# Substitutions in a minibinder against an acylphosphatase-like domain

The target is an acylphosphatase-like domain-containing protein from Candidatus Nomurabacteria, and the sequence used may cover just one domain. The binding site is an exposed β-strand edge with neighboring strand, loop and helix residues.

Target sequence: MLRRIESGISAKSLEPSYLSWVKSCAVQLGLKGVAFIKSDGSVKVIAEGEDKNLTVFAKKIGKYNFLSPLENFYVKWEETIGEFKEFAVTTGQ

Starting binder, 83 residues: QKSFSMMDLRVTDSYGKEWEFYGFKRFFENADFENEEEAEEEFLEYIKEIVYEINDEEPDEDFLEEALEKFKEKLKEAKKELQ

Folding the sequences together gives this model.
Amino acid sequence: MLRRIESGISAKSLEPSYLSWVKSCAVQLGLKGVAFIKSDGSVKVIAEGEDKNLTVFAKKIGKYNFLSPLENFYVKWEETIGEFKEFAVTTGQ
Amino acid sequence: QKSFSMMDLRVTDSYGKEWEFYGFKRFFENADFENEEEAEEEFLEYIKEIVYEINDEEPDEDFLEEALEKFKEKLKEAKKELQ
């Protein structure tokens, strides 16, 4: 079943490599979407794909070995709208 | 640590969308356990901010009641583990 998640991740200090890690996980799981750093320093992730793979993905991105403790992590589950053709890391546009 | 990774709260909004909230360790560290009302207020403000950011509206009362009820259960469990 195809679904969509919107997720936010914040920590006191996020590593520069986190976004590429998120993209790598999404590609391995066949997910489409986008990840970017917001102006407040938190990461936003939007992903679409099979619900079982999205579940694995959400667990992976929340369990990254952060140098700083994770402060906040949320996931909103939504119906897929087929917005993406690939998974991309962007500059917040 | 281990209790942090097991502390997920799941709430369904009035649009039928499921929300999962993680990372509540700071609420338990700041909770005096004798000032649980303060921790509850901080938790509710956190939830309101996130929902408002994503939905562009405040969560309804049923959402807040369910979230708070689950938070209170987690707080009670954490309190027992420390005793």
């Amino acid at each position: 079943m195809l679904r969509r998640i919107e997720s936010g991740i914040s920590a006191k200090s996020l590593e520069p490599s986190y976004l590429s890690w998120v993209k790598s996980c999404a590609v391995q799981l066949g997910l489409k979407g986008v990840a970017f750093i917001k102006s407040d320093g938190s990461v936003k992730v939007i992903a679409e794909g099979e619900d079982k793979n999205l579940t694995v993905f959400a667990k992976k991105i929340g369990k990254y070995n952060f140098l700083s403790p994770l402060e906040n992590f949320y996931v909103k589950w939504e119906e897929t709208i087929g917005e993406f053709k690939e998974f991309a890391v962007t500059t917040g546009q | 640590q281990k209790s942090f990774s097991m502390m997920d709260l799941r709430v369904t909004d009035s649009y039928g969308k499921e929300w999962e909230f993680y990372g509540f360790k700071r609420f338990f560290e700041n909770a005096d356990f004798e000032n649980e009302e303060e921790a509850e207020e901080e938790f509710l403000e956190y939830i309101k901010e996130i929902v408002y950011e994503i939905n562009d509206e405040e969560p309804d009362e049923d959402f807040l009641e369910e979230a708070l009820e689950k938070f209170k259960e987690k707080l009670k469990e954490a309190k027992k583990e420390l005793q």

The binder's second strand pairs with the target's edge through backbone hydrogen bonds from Glu18 to Trp77, Glu20 to Val75 and Tyr22 to Phe73. Its second helix lies against target Asn72, Tyr74, Lys76 and Lys38.

All structures and outcomes here come from computation, with nothing measured in an assay. Each mutant is built on and compared with the incumbent, the best design so far.

## E18K/Y46W

This pair is computed to be favorable and becomes the incumbent. Binder Lys18 keeps the backbone hydrogen bond to target Trp77 and now also packs against it. Trp46 retains the old tyrosine's contact with target Asn72 and adds a hydrogen bond. Elsewhere, binder Lys17 gains a salt bridge to Glu79 and Met6 reaches Gly62, while Glu20 stops packing on Trp77. Either substitution could be responsible.

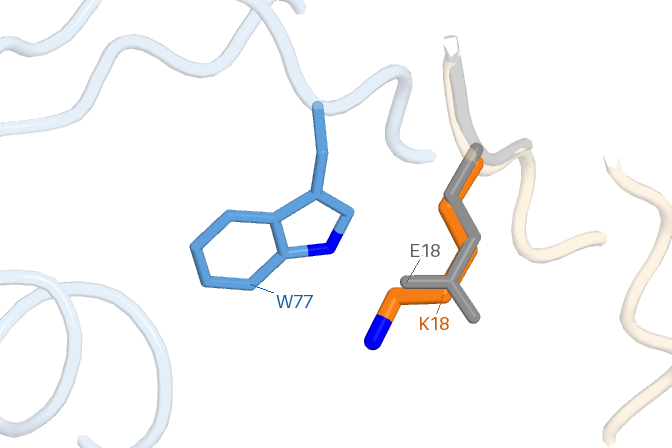
E18K beside target Trp77, with the old side chain in gray, the new one in orange and the target in blue. Dashes in these pictures mark polar contacts in a single prediction; the description keeps to bonds found in a majority of the models.

## E20V/I50V

The two valines are expected to reduce affinity, so the incumbent stays. Binder Val20 still pairs with the backbone of target Val75, but it has no polar group to replace the glutamate's hydrogen bond to Trp77. Val50 contacts target Tyr74 as isoleucine did, and binder Met6 loses Gly62. The missing hydrogen bond is a plausible cause, though not an isolated one.

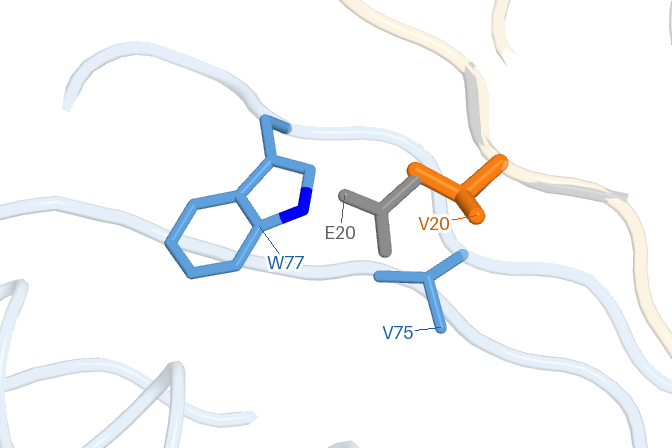
E20V with target Val75 and Trp77.

## G23L/N55D

G23L/N55D is expected to enhance affinity and is carried forward. Binder Asp55 turns a hydrogen bond with target Lys76 into a salt bridge, which may outweigh having the target's like-charged Glu78 nearby. Gly23 only grazed target Glu71, and Leu23 makes no lasting contact, but its neighbor Phe24 now packs against Leu70 and Phe73. Binder Glu20 regains its packing on Trp77, while Met6 leaves Gly62. Both charge pairing and a shifted loop could contribute.

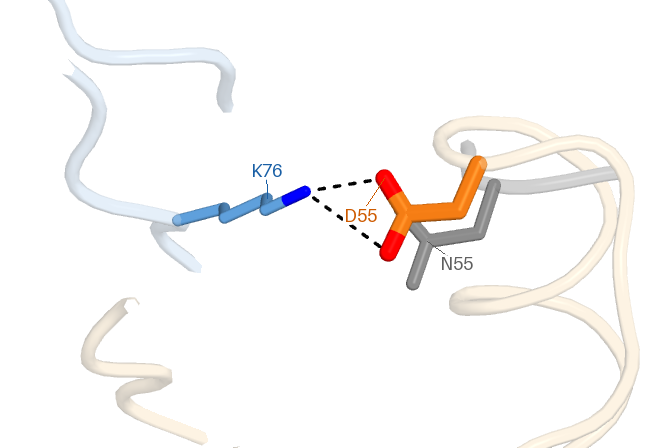
N55D next to target Lys76.

## F4Y/R10P/I50V

The computed result is essentially unchanged, and the incumbent stands. Binder Phe4 touched target Leu70 at the start, but neither position 4 nor 10 now has a steady contact, with or without substitution. Val50 keeps its hold on target Tyr74, and binder Trp46 picks up Phe73. Valine seems tolerated at 50, which points to E20V as the earlier liability.

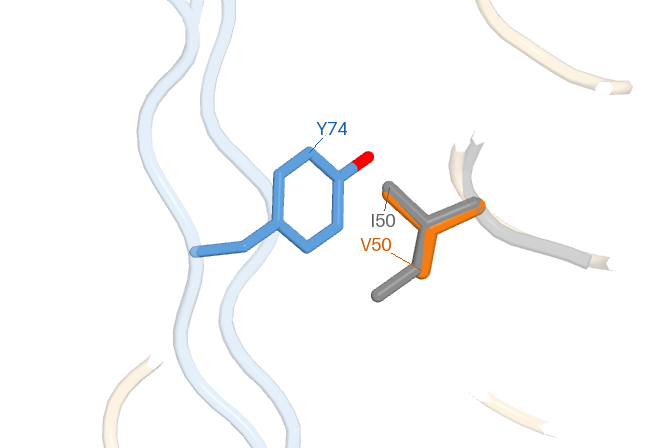
I50V against target Tyr74.

## F24L/E53I

This mutant is computed to be strongly unfavorable and is dropped. It has no reliable pose, so only the old contacts can guide us. Binder Phe24 lay against target Leu70 and Phe73, and Glu53 formed a salt bridge with Lys38. Isoleucine cannot supply that charge pair, but the loop substitution may matter too.

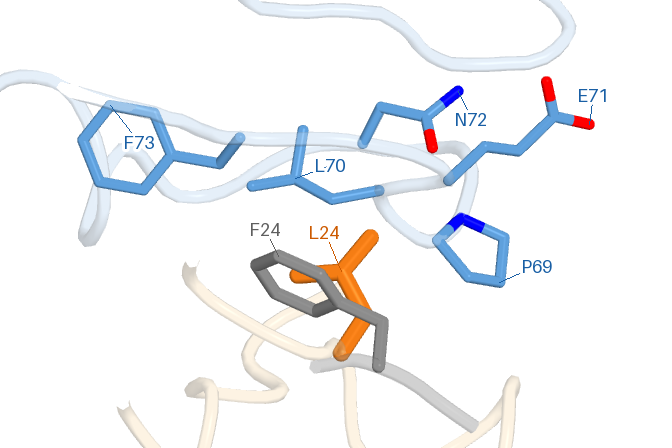
F24L laid onto the incumbent's pose, near target Leu70, Asn72 and Phe73.

## K17M/K18F/I54K

A large reduction in affinity is expected, and the incumbent is kept. Again, the binder cannot be placed with confidence. Met17 gives up the charge that paired with target Glu79, and Phe18 puts a ring where lysine lay against Trp77. Binder Ile54 packed against target Glu6, Tyr74 and Lys76, so a lysine there could crowd the site and repel Lys76. These effects cannot be separated.

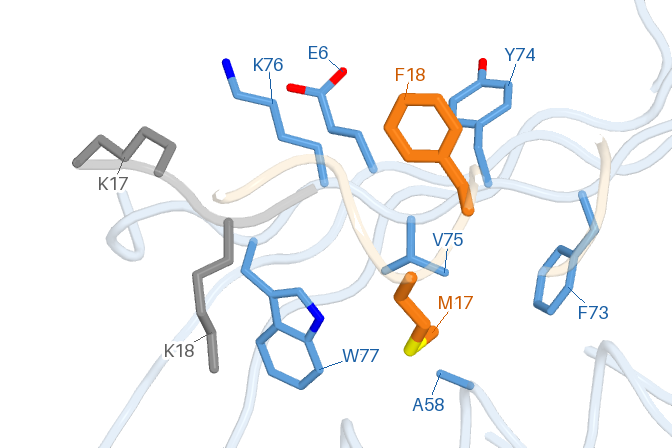
K18F and K17M laid onto the incumbent's pose, with target residues including Val75, Lys76 and Trp77.

## Y22M/R26H

The pair is computed to be unfavorable and is not retained. Binder Met22 preserves both the backbone bond and the packing with target Phe73. Arg26 had packed on target Glu71 and hydrogen-bonded to its backbone and to Asn72, whereas the shorter His26 bonds only to the Leu70 backbone. That exchange may hurt, as may losing the aromatic ring at 22.

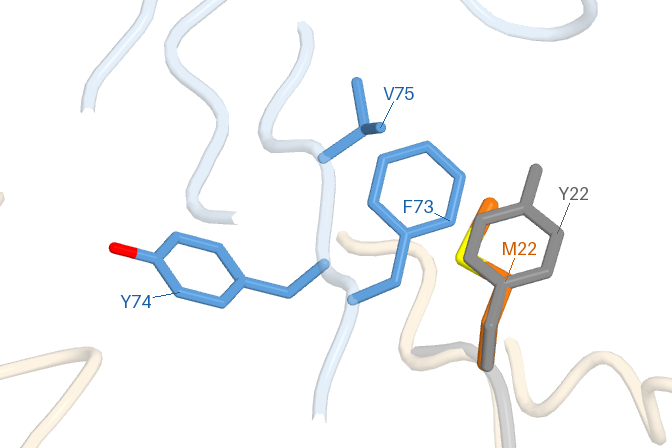
Y22M alongside target Phe73, Tyr74 and Val75.

## D8P/K17N/I54V

These three substitutions are expected to enhance affinity, giving a new incumbent. Binder Asn17 still packs on target Lys76 but loses the salt bridge to Glu79. Val54 keeps Tyr74 while releasing Glu6 and Lys76, and binder Lys18 stops packing on Trp77. Position 8 has no steady contact before or after.

The contacts do not explain the gain. Proline might stiffen its loop, or removing a positive charge beside target Lys76 might help.

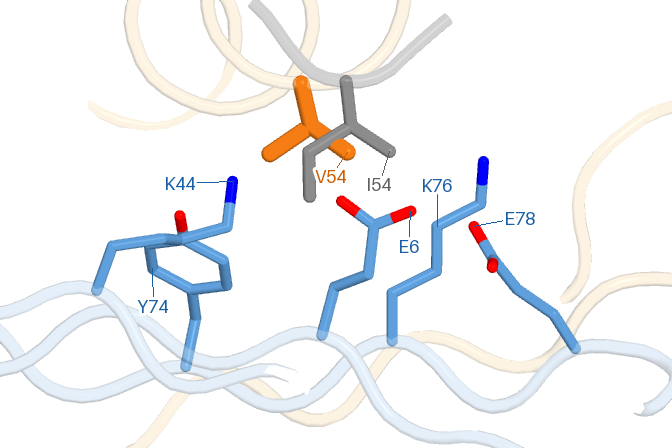
I54V among target Glu6, Lys44, Tyr74, Lys76 and Glu78.

## N17F/E20M

This combination is computed to be strongly unfavorable and is discarded. No dependable pose emerges. Binder Asn17 had rested on target Lys76, while Glu20 packed against Trp77 and hydrogen-bonded to it. Methionine is a poor substitute for a carboxylate acceptor, which fits the E20V result, but the bulky Phe17 could also be responsible.

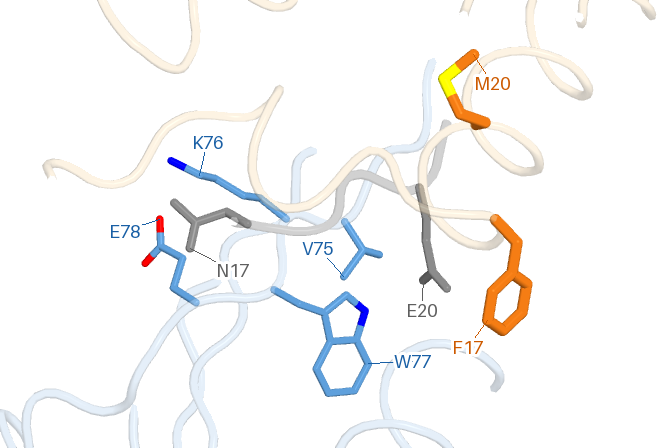
E20M and N17F laid onto the incumbent's pose, beside target Val75, Lys76, Trp77 and Glu78.

## F4Y/F24P

F4Y/F24P is computed to be favorable and takes over as the incumbent. Where binder Phe4 had no steady contact, Tyr4 hydrogen-bonds to the backbone of target Gly62 and packs against Gly62, Leu70 and Phe73. Phe24 had covered target Leu70, Asn72 and Phe73, but Pro24 only brushes Leu70 and Glu71. Binder Asn17 also gains contact with Glu78.

F4Y made no such contacts in the earlier mutant that retained Phe24. A reasonable inference is that proline frees or reshapes this patch so that tyrosine can occupy it.

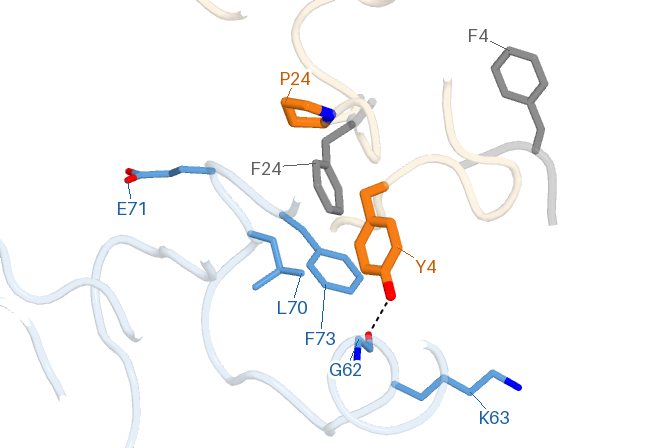
F4Y and F24P, with the old binder laid onto the new pose, near target Gly62, Leu70 and Phe73.

## Y22E/K25R

Affinity is expected to fall, and neither substitution is kept. Binder Glu22 maintains the backbone bond and packing with target Phe73, and position 25 stays off the interface. However, binder Tyr4 loses its hydrogen bond to Gly62 and its packing on Leu70 and Phe73. The ring of Tyr22 may help support that arrangement.

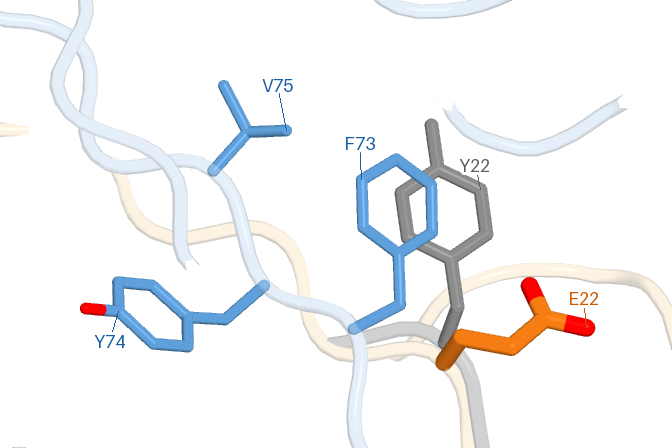
Y22E beside target Phe73, Tyr74 and Val75.

## M6P/D60T

This mutant is computed to be about neutral, leaving the incumbent in place. Binder Met6 only skimmed target Lys63, and Pro6 makes no stable contact. Neither aspartate nor threonine at 60 engages the target, so the interface has little to lose from these loop substitutions.

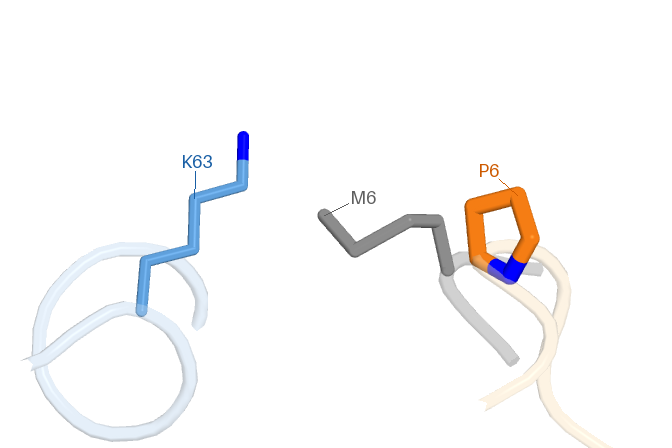
M6P near target Lys63.

## Q1M/F21M

The two methionines are computed to be unfavorable and are set aside. Binder position 1 has no steady contact either way. Phe21 packed on target Tyr74, while Met21 makes only glancing contact with Phe73 and Tyr74. Binder Tyr4 again loses its Gly62 bond and its packing on Leu70 and Phe73. A flexible chain probably fills this space less well than a flat ring.

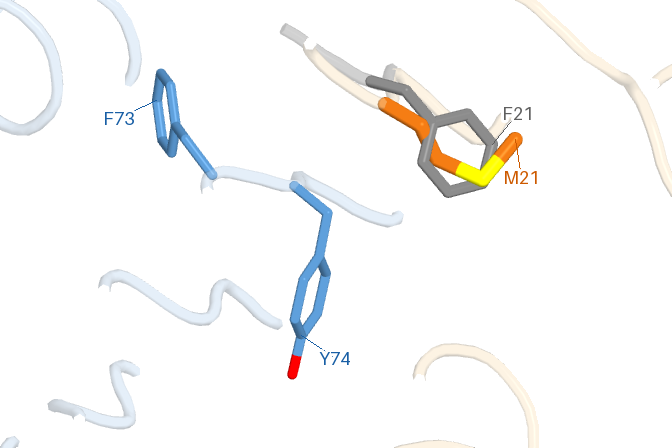
F21M with target Phe73 and Tyr74.

## M6P/E20V/Y22E

The triple mutant is expected to reduce affinity, so the incumbent remains. Binder Val20 and Glu22 keep their backbone bonds, and Glu22 still packs on target Phe73. But Val20 gives up both side-chain interactions with Trp77, and binder Tyr4 loses the same contacts as with Y22E/K25R. Pro6, which sheds a faint contact with target Lys63, is the least likely cause given the neutral M6P/D60T.

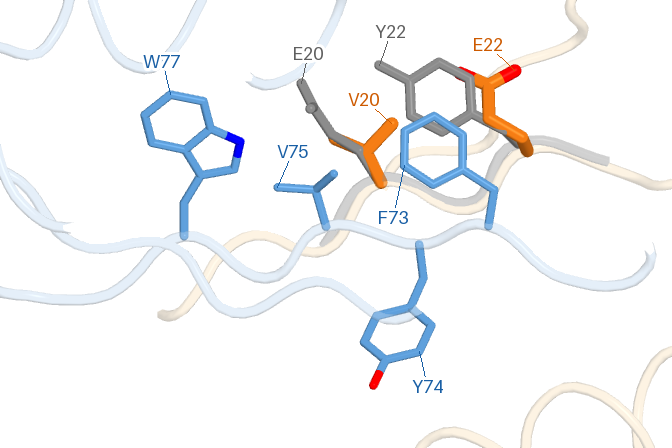
E20V and Y22E along target Phe73, Tyr74, Val75 and Trp77.

## E20V/Y22E

With Met6 retained, the pair is still computed to be unfavorable and is not adopted. Binder Val20 loses target Trp77, and Tyr4 loses its Gly62 bond and its packing on Leu70 and Phe73. The setback therefore does not require M6P. Both backbone bonds survive, suggesting that strand pairing alone is not enough.

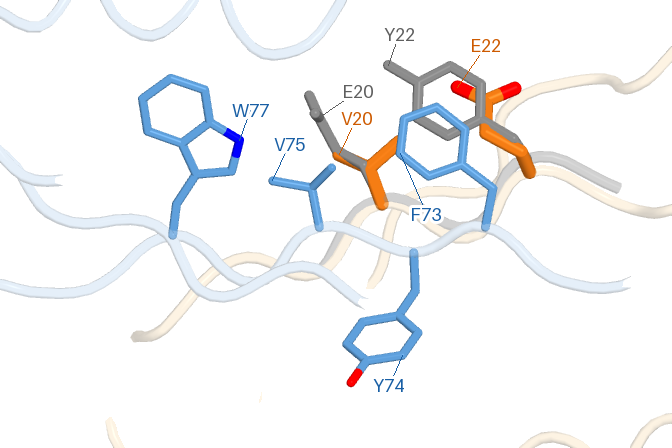
E20V and Y22E facing target Phe73, Val75 and Trp77.

## Y4W/D13E

Y4W/D13E is expected to reduce affinity and does not displace the incumbent. Binder Trp4 keeps none of tyrosine's steady contacts with target Gly62, Leu70 and Phe73, perhaps because it is larger and lacks the hydroxyl. Glu13 forms a salt bridge with target Lys76, which aspartate only grazed, and binder Trp19 gains Tyr74. These additions apparently fail to compensate.

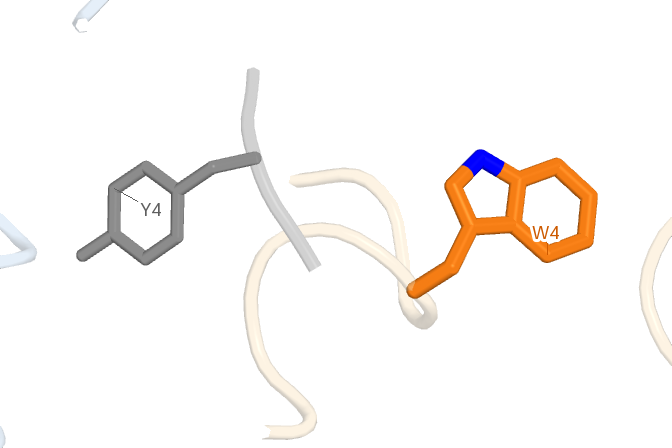
Y4W, with the old binder laid onto the new pose and no target residue close enough to draw.

## N17Y/K18Y/D55E

This set is computed to be strongly unfavorable and is rejected. Binder Tyr17 adds target Glu79 to its contacts with Lys76 and Glu78, Tyr18 keeps its backbone bond and packs on Trp77, and Trp19 gains Tyr74. Glu55 preserves the Lys76 salt bridge but comes close to the target's negative Glu78. Binder Trp46 loses its packing on Asn72. Those two drawbacks may contribute, but the contacts do not readily explain so large a drop.

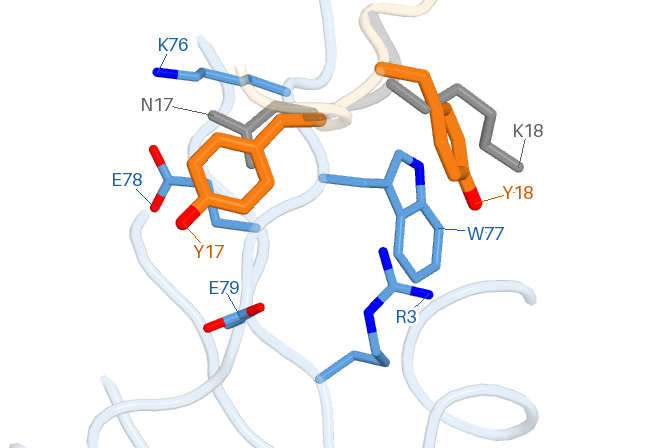
N17Y and K18Y near target Lys76, Trp77, Glu78 and Glu79.

## N17Y/R26N

Reduced affinity is expected here, and the incumbent holds. Binder Tyr17 contacts target Lys76 and Glu78 just as asparagine did. Arg26 by now only brushes target Glu71 and Asn72, and Asn26 has no steady contact. These small differences leave the cause unclear, although both mutants carrying N17Y fare worse.

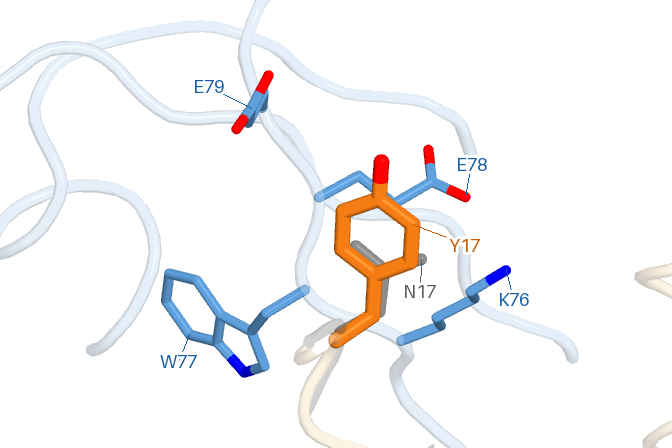
N17Y with target Lys76, Trp77, Glu78 and Glu79.

## The best design and what the target wants

The best design carries F4Y/D8P/K17N/E18K/G23L/F24P/Y46W/I54V/N55D. It is computed to be far more favorable than the start, with a confidently predicted interface.

Its sequence: QKSYSMMPLRVTDSYGNKWEFYLPKRFFENADFENEEEAEEEFLEWIKEIVYEVDDEEPDEDFLEEALEKFKEKLKEAKKELQ

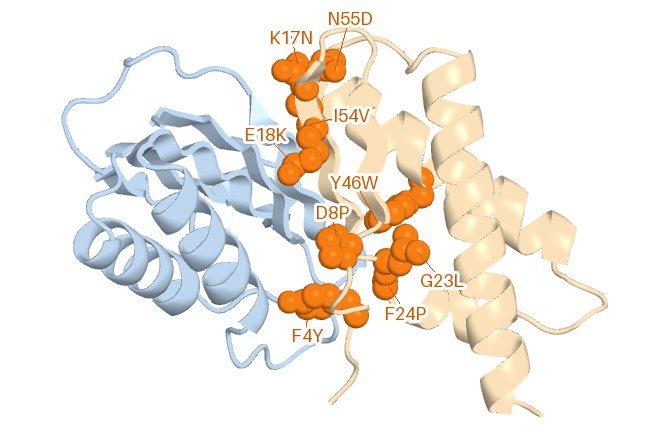
The whole final complex, with the target in pale blue, the binder in pale orange and side chains that differ from the start as orange spheres.

The predictions favor a strand paired with target Trp77, Val75 and Phe73 through binder positions 18, 20 and 22. They favor glutamate at 20 to hydrogen-bond with Trp77, and aromatic rings at 21 and 22 against Tyr74 and Phe73. Binder Tyr4, in combination with Pro24, extends the interface over target Gly62, Leu70 and Phe73.

On the helix, the favored arrangement has binder Trp46 against target Asn72 and aliphatic side chains at 50 and 54 against Tyr74. Glu53 and Asp55 supply negative partners for target Lys38 and Lys76, while binder Trp19 and Asn17 also pack on Lys76.

The predictions argue against hydrophobic replacements for binder Glu20, aromatics at 17 or 18, tryptophan at 4, and losing the rings at 21 or 22. Lysine at 54 and removing the charge at 53 also look risky. Since every mutant combines substitutions, these preferences are inferences about individual positions.